The target is TsaE, a tRNA threonylcarbamoyladenosine biosynthesis protein from a Bacteroidota bacterium: MEFKFETVTHSPEETFKLGEQFSKYLKPGAVVAFWGDLGTGKTVMIKGICSGLKIDAADVTSPSFTVMNLYTGELPVYHFDFYRIESFEDVLAFDLEDYFYGDGVSLIEWAERIKPYLPEDVIPVVMNRLKPEHRRSENDRSISIGNLTPSVLEALKKGRP

The starting design is a 71-residue minibinder: MSRPRVRVDADEAVEEIKEVLEGLDPSDIARNAKLIAKLAKKLRKKGIGFTIIIEYPNGLIVRIINRPLER

Predicted structure:
């Protein structure tokens, strides 16, 4: 059964805090795939998730020319950015199943580049700017977290700022 | 010989870091990452942090950031 949490954040600080709250429900083997254009706050939310896992947010950077960053916190965090992946052979070099069924949490930017390799229980996070007629400020972001259990969905609803 | 370029910044000089890096396989990115993750887990328990950057000949870069939790 698939449940989705939807919210609007009004600042980078709110997006960061949502990441921190969400991190409480990430267990070993979790895979989170981020969708959204540049500037929608994917890295801000990833910093929040990492902060919740006791990784210094200052160490968390977009791996724009780095394919993978590994951070060590409460759990290992495998932060992928597949922007530069142009070939099937490059994807195979990572043996993604070792991470997806492993001891840590995978956070994936540009996940569309590896869509056939994503696990069935991947947690999609979709981030968008709101259209001008629906937003209070340019900092408003629509954020959707899918593929949740009912208990995690209810816990996230209670934690809304 | 096509070897990855490796940069290391560690809190302390640790022989185990050198030994793991000398044993890296330039053609097996996943194996190398797992070996360094195992090292990170071990050294983290000792309060020893490091950053390792591996640049492979095909241009792929893996960055490992290990910080002590508390101490």
């Amino acid at each position: 059964m698939e449940f989705k949490f939807e919210t609007v954040t009004h600042s980078p600080e709110e997006t960061f805090k949502l990441g921190e709250q969400f991190s409480k429900y990430l267990k070993p083997g979790a895979v989170v795939a981020f969708w959204g254009d540049l500037g929608t706050g994917k890295t801000v939310m990833i910093k929040g998730i990492c902060s919740g896992l006791k990784i210094d947010a200052a160490d968390v950077t977009s791996p724009s020319f780095t394919v993978m960053n590994l951070y060590t916190g409460e759990l290992p965090v495998y932060h992928f950015d597949f922007y530069r992946i142009e070939s099937f052979e490059d994807v195979l070099a990572f043996d993604l199943e070792d991470y997806f069924y492993g001891d840590g949490v995978s956070l994936i930017e540009w996940a569309e580049r590896i869509k056939p390799y994503l696990p069935e229980d991947v947690i999609p996070v979709v981030m968008n700017r709101l259209k001008p007629e629906h937003r209070r400020s340019e900092n408003d972001r629509s954020i959707s977290i899918g593929n949740l259990t009912p208990s995690v969905l209810e816990a996230l609803k209670k934690g809304r700022p | 010989m096509s070897r990855p370029r490796v940069r290391v910044d560690a809190d302390e000089a640790v022989e185990e870091i050198k030994e793991v890096l000398e044993g890296l396989d330039p053609s097996d990115i996943a194996r190398n990452a797992k070996l360094i993750a195992k090292l990170a887990k071990k050294l983290r328990k000792k309060g020893i942090g490091f950053t390792i950057i591996i640049e492979y000949p095909n241009g792929l870069i893996v960055r490992i950031i290990n910080r002590p939790l508390e101490r």

The binder's third strand pairs, backbone to backbone, with the target stretch from Val67 to Thr72. Its second helix lies alongside, reaching from target Phe94, Asp95 and Asp98 at one end to Thr72 and Gly73 at the other. Structures and outcomes alike are computed, not measured, with each effect read from a comparison of predicted interfaces.

The first variant combines Ala30Phe, Ala33Arg and Asn58Arg. On the binder's helix, Ala30 rests against target Asp95 and Ala33 grazes Met68 and Tyr99, while loop residue Asn58 just reaches target Asp90. The predicted outcome is a large loss of binding. No reliable pose emerges, so there are no new contacts to read. Two bulky side chains may simply not fit where the alanines sit.

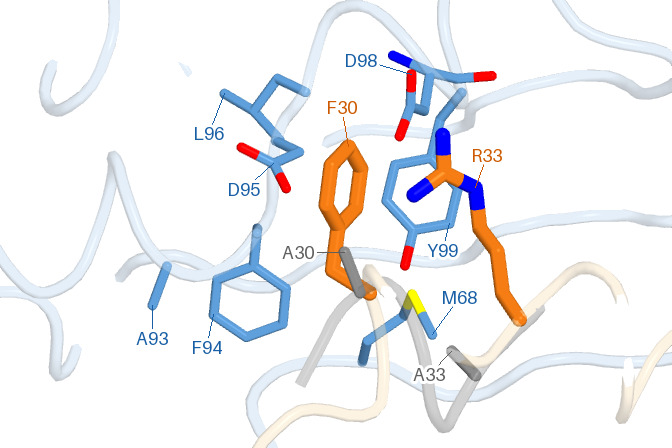
Ala30Phe and Ala33Arg laid onto the earlier pose, with old side chains gray, new ones orange, and target residues, including Met68, Asp95 and Tyr99, blue. These views use one predicted model apiece and draw its polar contacts as dashes; the text follows the consensus of the predictions, so the two can differ.

Next come Ala30Leu, Ala37Trp and Leu60Glu. The two helix alanines lie by target Asp95 and, more loosely, Leu70, and strand residue Leu60 contacts target Val67 and Phe94. For this variant, predicted affinity declines steeply, again without a dependable pose. A carboxylate in a greasy patch could be responsible, as could crowding along the helix.

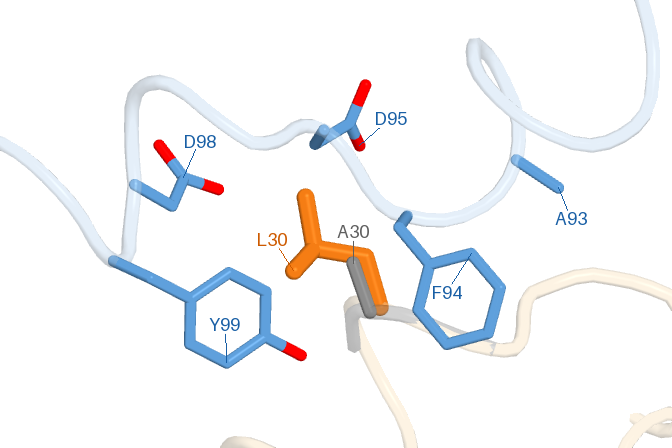
Ala30Leu laid onto the earlier pose, near target Phe94, Asp95 and Tyr99.

Ile64Val trims one carbon from a strand residue that leans on target Leu70. Once it is made, the modelled interaction is strengthened, and this becomes the running best. Valine keeps the Leu70 contact, and binder Ala37 now settles against that leucine too. The smaller side chain probably lets the helix approach more closely, while its beta branching still suits a strand.

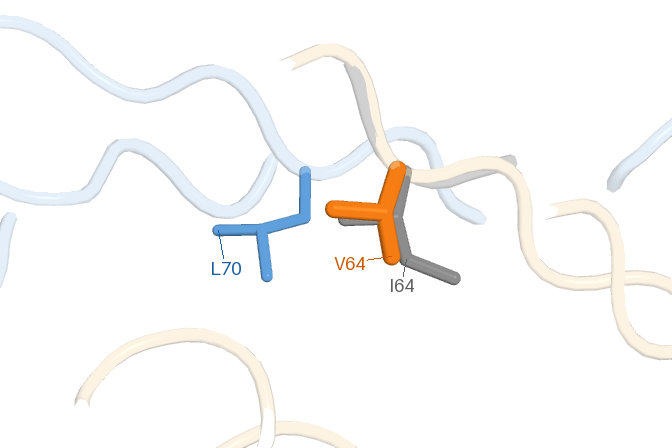
Ile64Val beside target Leu70.

Ile65His alters the next strand residue, which touches target Asp59 and Tyr71 and makes backbone hydrogen bonds with Leu70 and Thr72. The variant is predicted to be strongly affinity-lowering. Histidine hydrogen-bonds to Asp59 but gives up Tyr71 and the Thr72 backbone bond, and binder Asn66 no longer packs against Thr72. One polar contact seems poor payment for loosening this end of the strand.

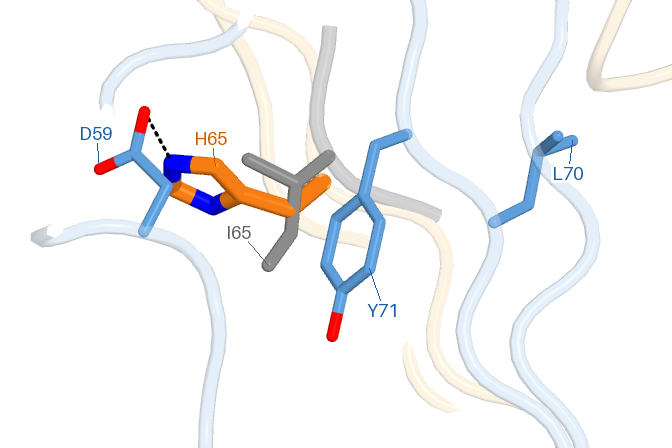
Ile65His with target Asp59, Leu70 and Tyr71.

Ala30Thr, Ala33Val and Ala37Ser replace three helix alanines. In the running best, the first touches target Asp95 and Tyr99, the second Tyr99, and the third Leu70 and Pro76. With these replacements, the binder is expected to bind more tightly, and all three are carried forward. Thr30 hydrogen-bonds to target Tyr99 and the Phe94 backbone, and Val33 fits among target Met68, Tyr78 and Tyr99, whereas Ser37 makes only glancing contact. Binder Lys34 adds bonds to target Tyr78 and Asp103. Modest growth at 30 and 33 plausibly fills space that the earlier, larger residues overfill, though no replacement is tested alone.

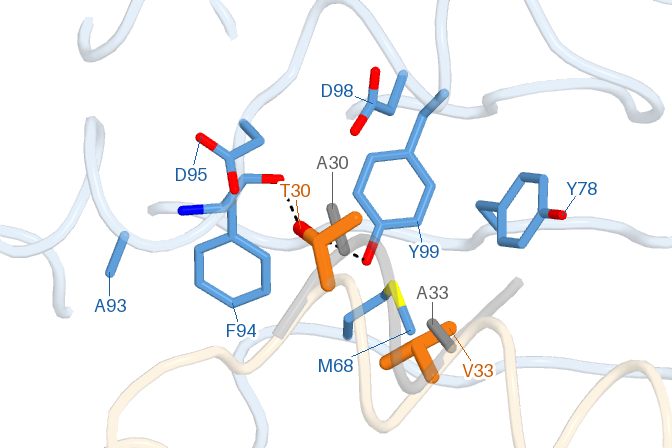
Ala30Thr and Ala33Val among target Met68, Tyr78, Phe94 and Tyr99.

Arg44Met, Leu60Trp and Ile65Thr follow. Helix residue Arg44 lies on target Thr72 and hydrogen-bonds to the Gly73 backbone, Leu60 now meets target Val67 and Asp90, and Ile65 sits against target Asp59 and Tyr71. The computed outcome is a large loss of binding. Tryptophan spreads onto target Ile85, Ala93 and Phe94, but methionine lets go of Gly73, and threonine loses Tyr71 and the Thr72 backbone bond. The resemblance to Ile65His makes position 65 a likely contributor.

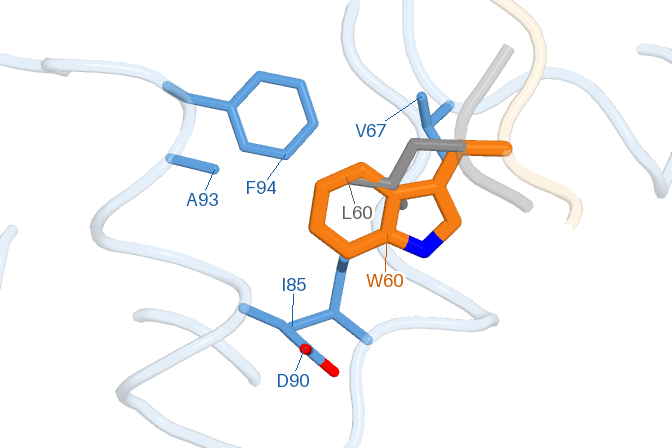
Leu60Trp with target Val67, Ile85, Asp90, Ala93 and Phe94.

Another variant joins Asp28Trp, Ser37Asn and Ile65Arg. Loop residue Asp28 sits near the like charge of target Asp95, Ser37 skims target Leu70, Pro76 and Tyr78, and Ile65 contacts target Asp59 and Tyr71. Here the predicted affinity falls sharply. Arginine forms a salt bridge with Asp59 and asparagine bonds to target Thr72, but tryptophan finds no steady partner and the strand's backbone bond to Thr72 disappears. The pose shifts, and binder Ile29 and Thr30 lose their hold on target Phe94, which may outweigh the new polar contacts.

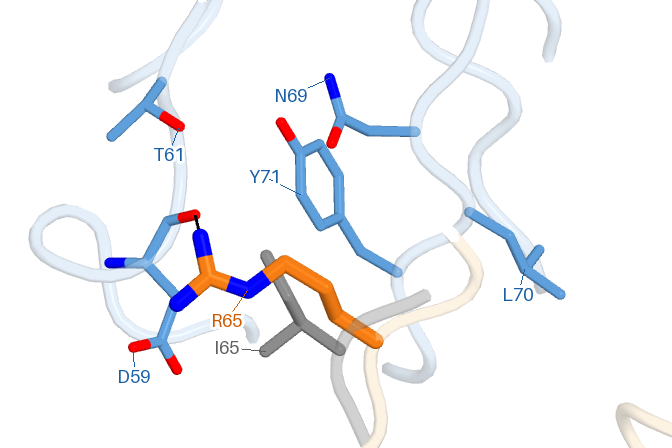
Ile65Arg near target Asp59, Leu70 and Tyr71.

Asp28Glu lengthens the binder's acidic side chain beside target Asp95. Once it is made, the modelled interaction stays about as it is in the running best, which keeps its aspartate. Binder Lys34 loses its bonds to target Tyr78, Asp98 and Asp103 at no evident cost. Glutamate remains close to Asp95, so any repulsion presumably persists.

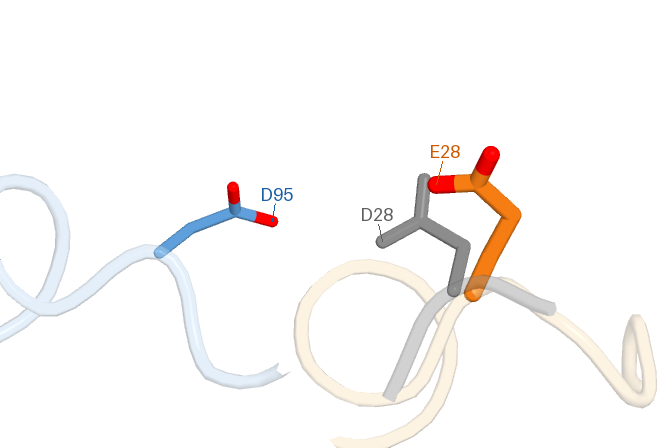
Asp28Glu beside target Asp95.

Arg67Ile replaces the loop residue just beyond the binder's strand, which forms a salt bridge with target Asp59. This variant is computed to be strongly affinity-lowering. Isoleucine only brushes target Asp59 and Thr72. Binder Lys34 also changes partners, but it loses the same bonds harmlessly with Asp28Glu, so the missing charge pair at Asp59 is the likelier cause.

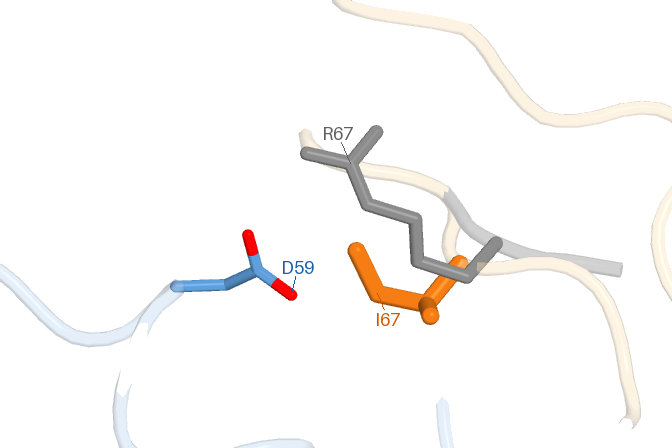
Arg67Ile beside target Asp59.

Ser37Leu enlarges the helix residue that lightly touches target Leu70, Pro76 and Tyr78. With it, the binder is expected to bind about as tightly, and serine stays. Leucine makes fuller contact with Leu70 and Pro76, while binder Lys34 trades its hydrogen bonds and its salt bridge to target Asp103 for a bridge to Asp98. There appears to be room here, but little reward for filling it.

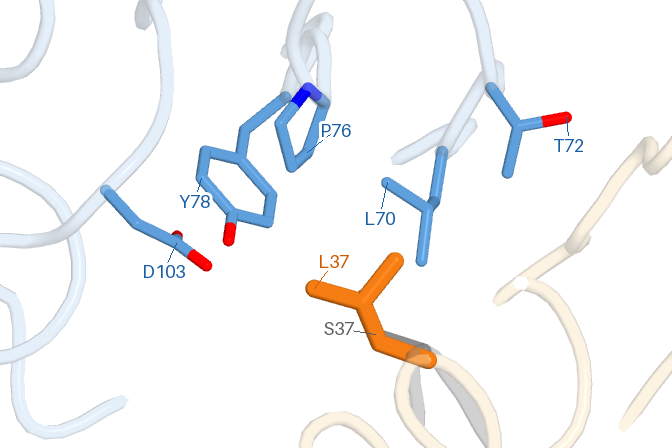
Ser37Leu among target Leu70, Pro76 and Tyr78.

Asn32Asp, Lys41Arg and Arg44Trp all fall on the binder's helix. Neither Asn32 nor Lys41 has a steady target contact, while Arg44 lies over target Thr72 and Gly73. The predicted outcome is a gain in binding, and the trio enters the running best. Trp44 covers the same two residues, hydrogen-bonding to the backbone of Thr72 instead of Gly73, and Arg41 reaches target Pro76; Asp32 remains unengaged. Binder Ser37 now engages target Leu70 and Tyr78, and Leu60 regains target Phe94, though some hydrogen bonds elsewhere go. Better seating of the helix is a reasonable reading, with the credit belonging to the set.

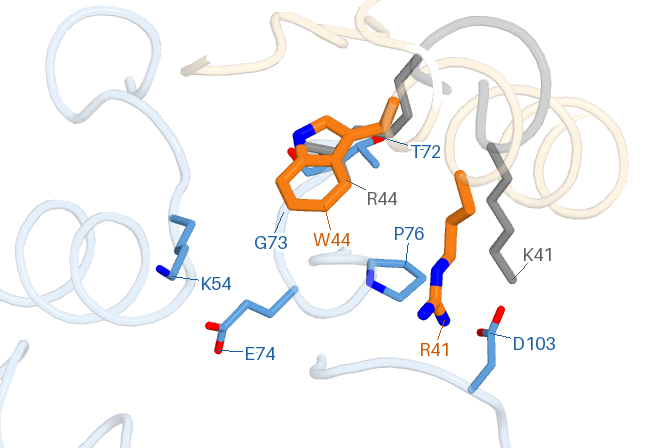
Arg44Trp and Lys41Arg by target Thr72, Gly73 and Pro76.

Ile29Trp, Val62Phe and Val64Leu enlarge one helix residue and two strand residues, which touch target Phe94, Met68 and Leu70 respectively. For this variant, computed affinity drops a long way. Each keeps its partner, and Phe62 adds target Val67 and Phe94, but the binder moves and Thr30 loses its bond to the Phe94 backbone. The extra bulk probably displaces the helix, in keeping with the earlier benefit of shrinking position 64.

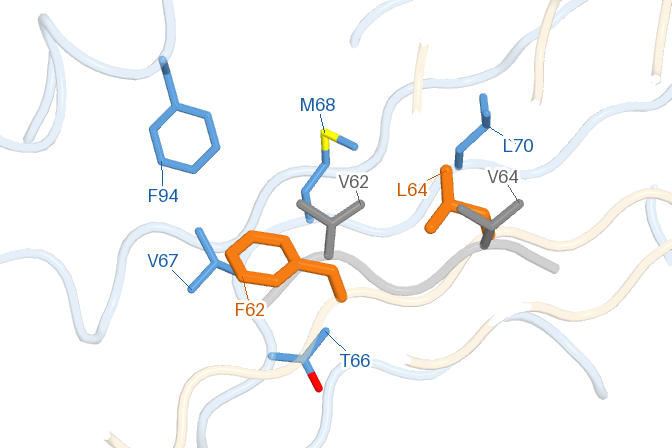
Val62Phe and Val64Leu with target Val67, Met68, Leu70 and Phe94.

Then come Ile29Lys, Lys34Ala and Ile65Met. Ile29 touches target Phe94, Lys34 engages target Asp98, Tyr99 and Asp103, and Ile65 rests on target Asp59, Asn69 and Tyr71. Once these are made, the modelled interaction is badly undermined. Lys29 still reaches Phe94, but Ala34 has no lasting contact, and binder Thr30 loses its bond to Tyr99. Methionine keeps both backbone bonds and Tyr71, dropping only Asn69, so lost strand pairing is not the explanation here. A charge beside Phe94, the missing lysine and a more flexible residue at 65 could each contribute.

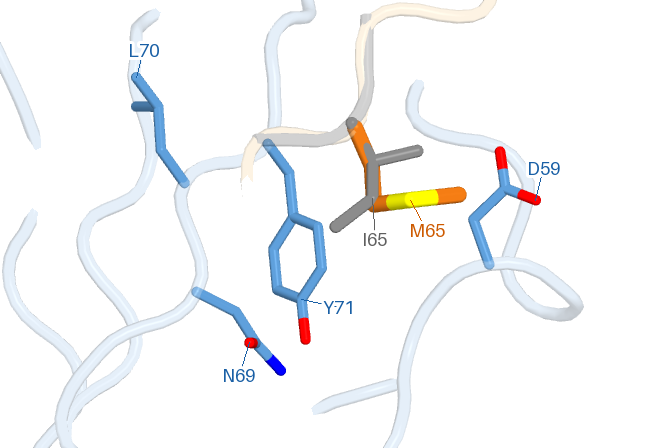
Ile65Met with target Asp59, Asn69, Leu70 and Tyr71.

Leu60Thr puts a smaller, more polar residue where the binder's strand meets target Val67, Asp90 and Phe94. The variant is predicted to be affinity-preserving, and leucine is retained. Threonine touches only Phe94, and binder Ile29 slips off that ring. The leucine's wider contacts apparently add little, or threonine's liking for strands makes up for them.

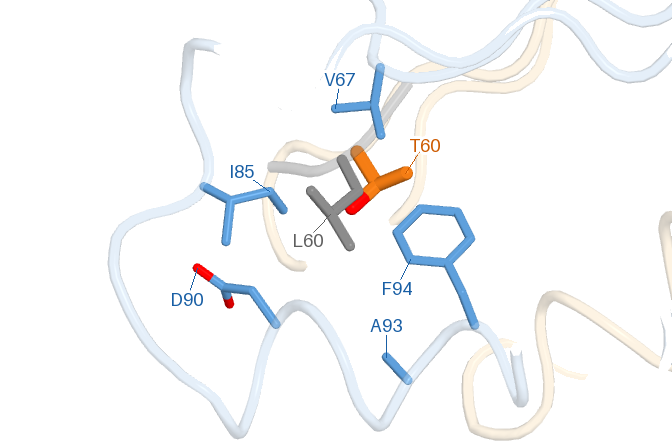
Leu60Thr near target Val67, Asp90 and Phe94.

Lys34Tyr, Arg41Phe and Trp44Asn return to the helix, where the lysine engages target Asp98, Tyr99 and Asp103, the arginine Pro76, and the tryptophan Thr72 and Gly73. With these, the binder is expected to bind about as tightly, and the running best stands. Tyr34 has no stable contact and Asn44 scarcely reaches Thr72, but Phe41 lies across target Thr72, Leu75 and Pro76. That new packing may offset the losses, or the lysine and tryptophan may matter less than their contacts suggest.

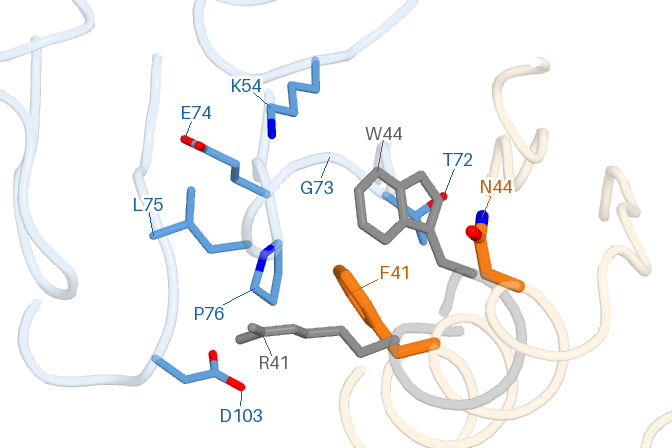
Arg41Phe and Trp44Asn by target Thr72, Gly73, Leu75 and Pro76.

Ala40Asp, Ile61Leu and Ile65Gln span helix and strand. Ala40 touches target Thr72, Ile61 lies on target Phe65 and Thr66, and Ile65 meets target Asp59, Asn69 and Tyr71. The predicted outcome is a large loss of binding. Aspartate hydrogen-bonds to Thr72, and leucine keeps its neighbours and pairs with the backbone of target Val67. Glutamine, however, loses Asn69 and the Thr72 backbone bond, and binder Val62 comes off target Met68. Position 65 is again a suspect, though it is not isolated.

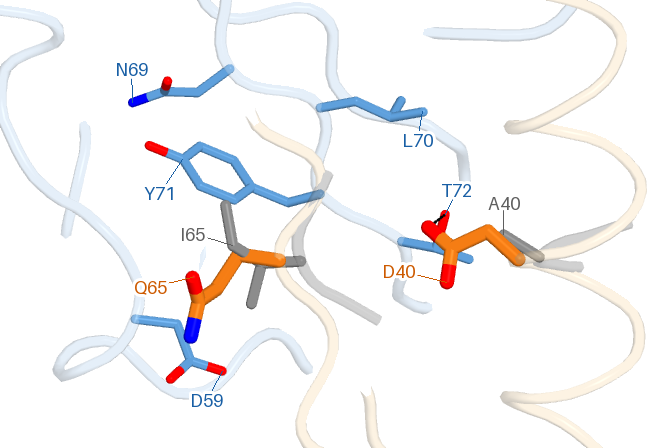
Ile65Gln and Ala40Asp with target Asp59, Asn69, Tyr71 and Thr72.

Ile36Val, Ile61Asn and Val64Ile change a helix residue that grazes target Leu70, the strand residue on target Phe65 and Thr66, and the valine against Leu70. For this variant, predicted affinity declines, and it is not kept. Val36 has no steady contact, and Asn61 loses Phe65 despite pairing with the backbone of target Val67. Ile64 still touches Leu70, but binder Ser37 loses target Leu70 and Tyr78. This mirrors Ile64Val, suggesting that the restored carbon holds the helix away, although the other replacements may share the blame.

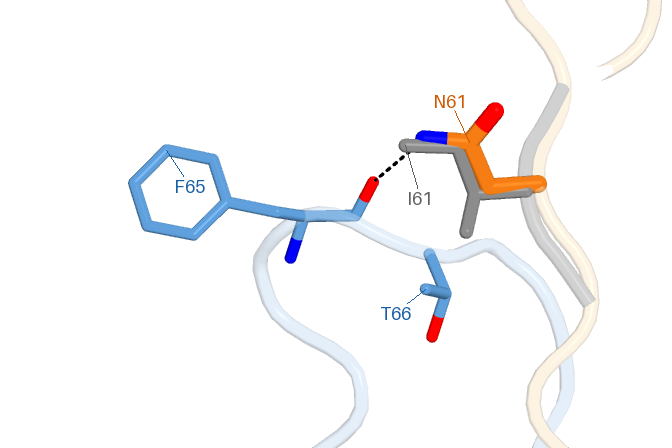
Ile61Asn beside target Phe65 and Thr66.

The best design overall carries Ala30Thr, Asn32Asp, Ala33Val, Ala37Ser, Lys41Arg, Arg44Trp and Ile64Val. Its interface is modelled with confidence, and it is predicted to bind far better than the start.

Its sequence is: MSRPRVRVDADEAVEEIKEVLEGLDPSDITRDVKLISKLARKLWKKGIGFTIIIEYPNGLIVRVINRPLER

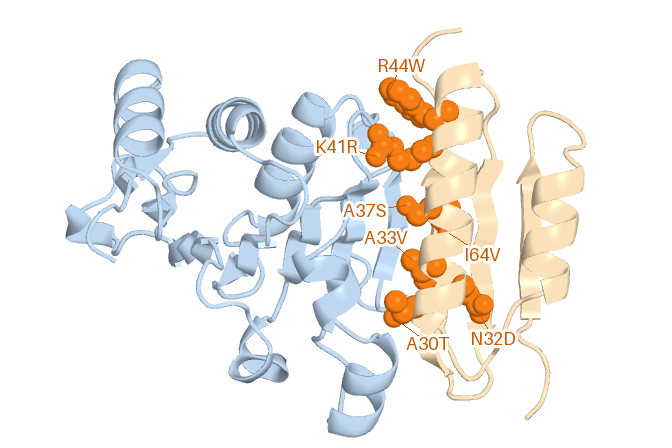
The whole final complex, with the target pale blue, the binder pale orange, and side chains that differ from the start as orange spheres.

Against this target, the predictions favor a binder strand paired along target Met68 to Thr72, with a helix seated close beside it. The clearest preferences, each backed by a single replacement, are a compact valine at binder position 64 against target Leu70, isoleucine at 65 against target Tyr71, and arginine at 67 to pair with target Asp59. On the helix, where the evidence comes mostly from grouped replacements, they favor a small hydrogen-bonding residue at 30 and a small hydrophobic one at 33, both by target Tyr99. A large side chain at 41 or 44, covering the target surface from Thr72 to Pro76, also appears useful. Binder positions 28, 37 and 60 are more forgiving, accepting glutamate, leucine and threonine respectively.

The predictions disfavor giving up binder Ile65, since every variant that does so fares much worse, and removing the salt bridge to target Asp59. With less certainty, they also disfavor bulk at binder positions 29, 30, 33, 62 and 64, and charged side chains against target Phe94. Extra contacts seem to be worth little when they cost strand pairing or move the helix out of place.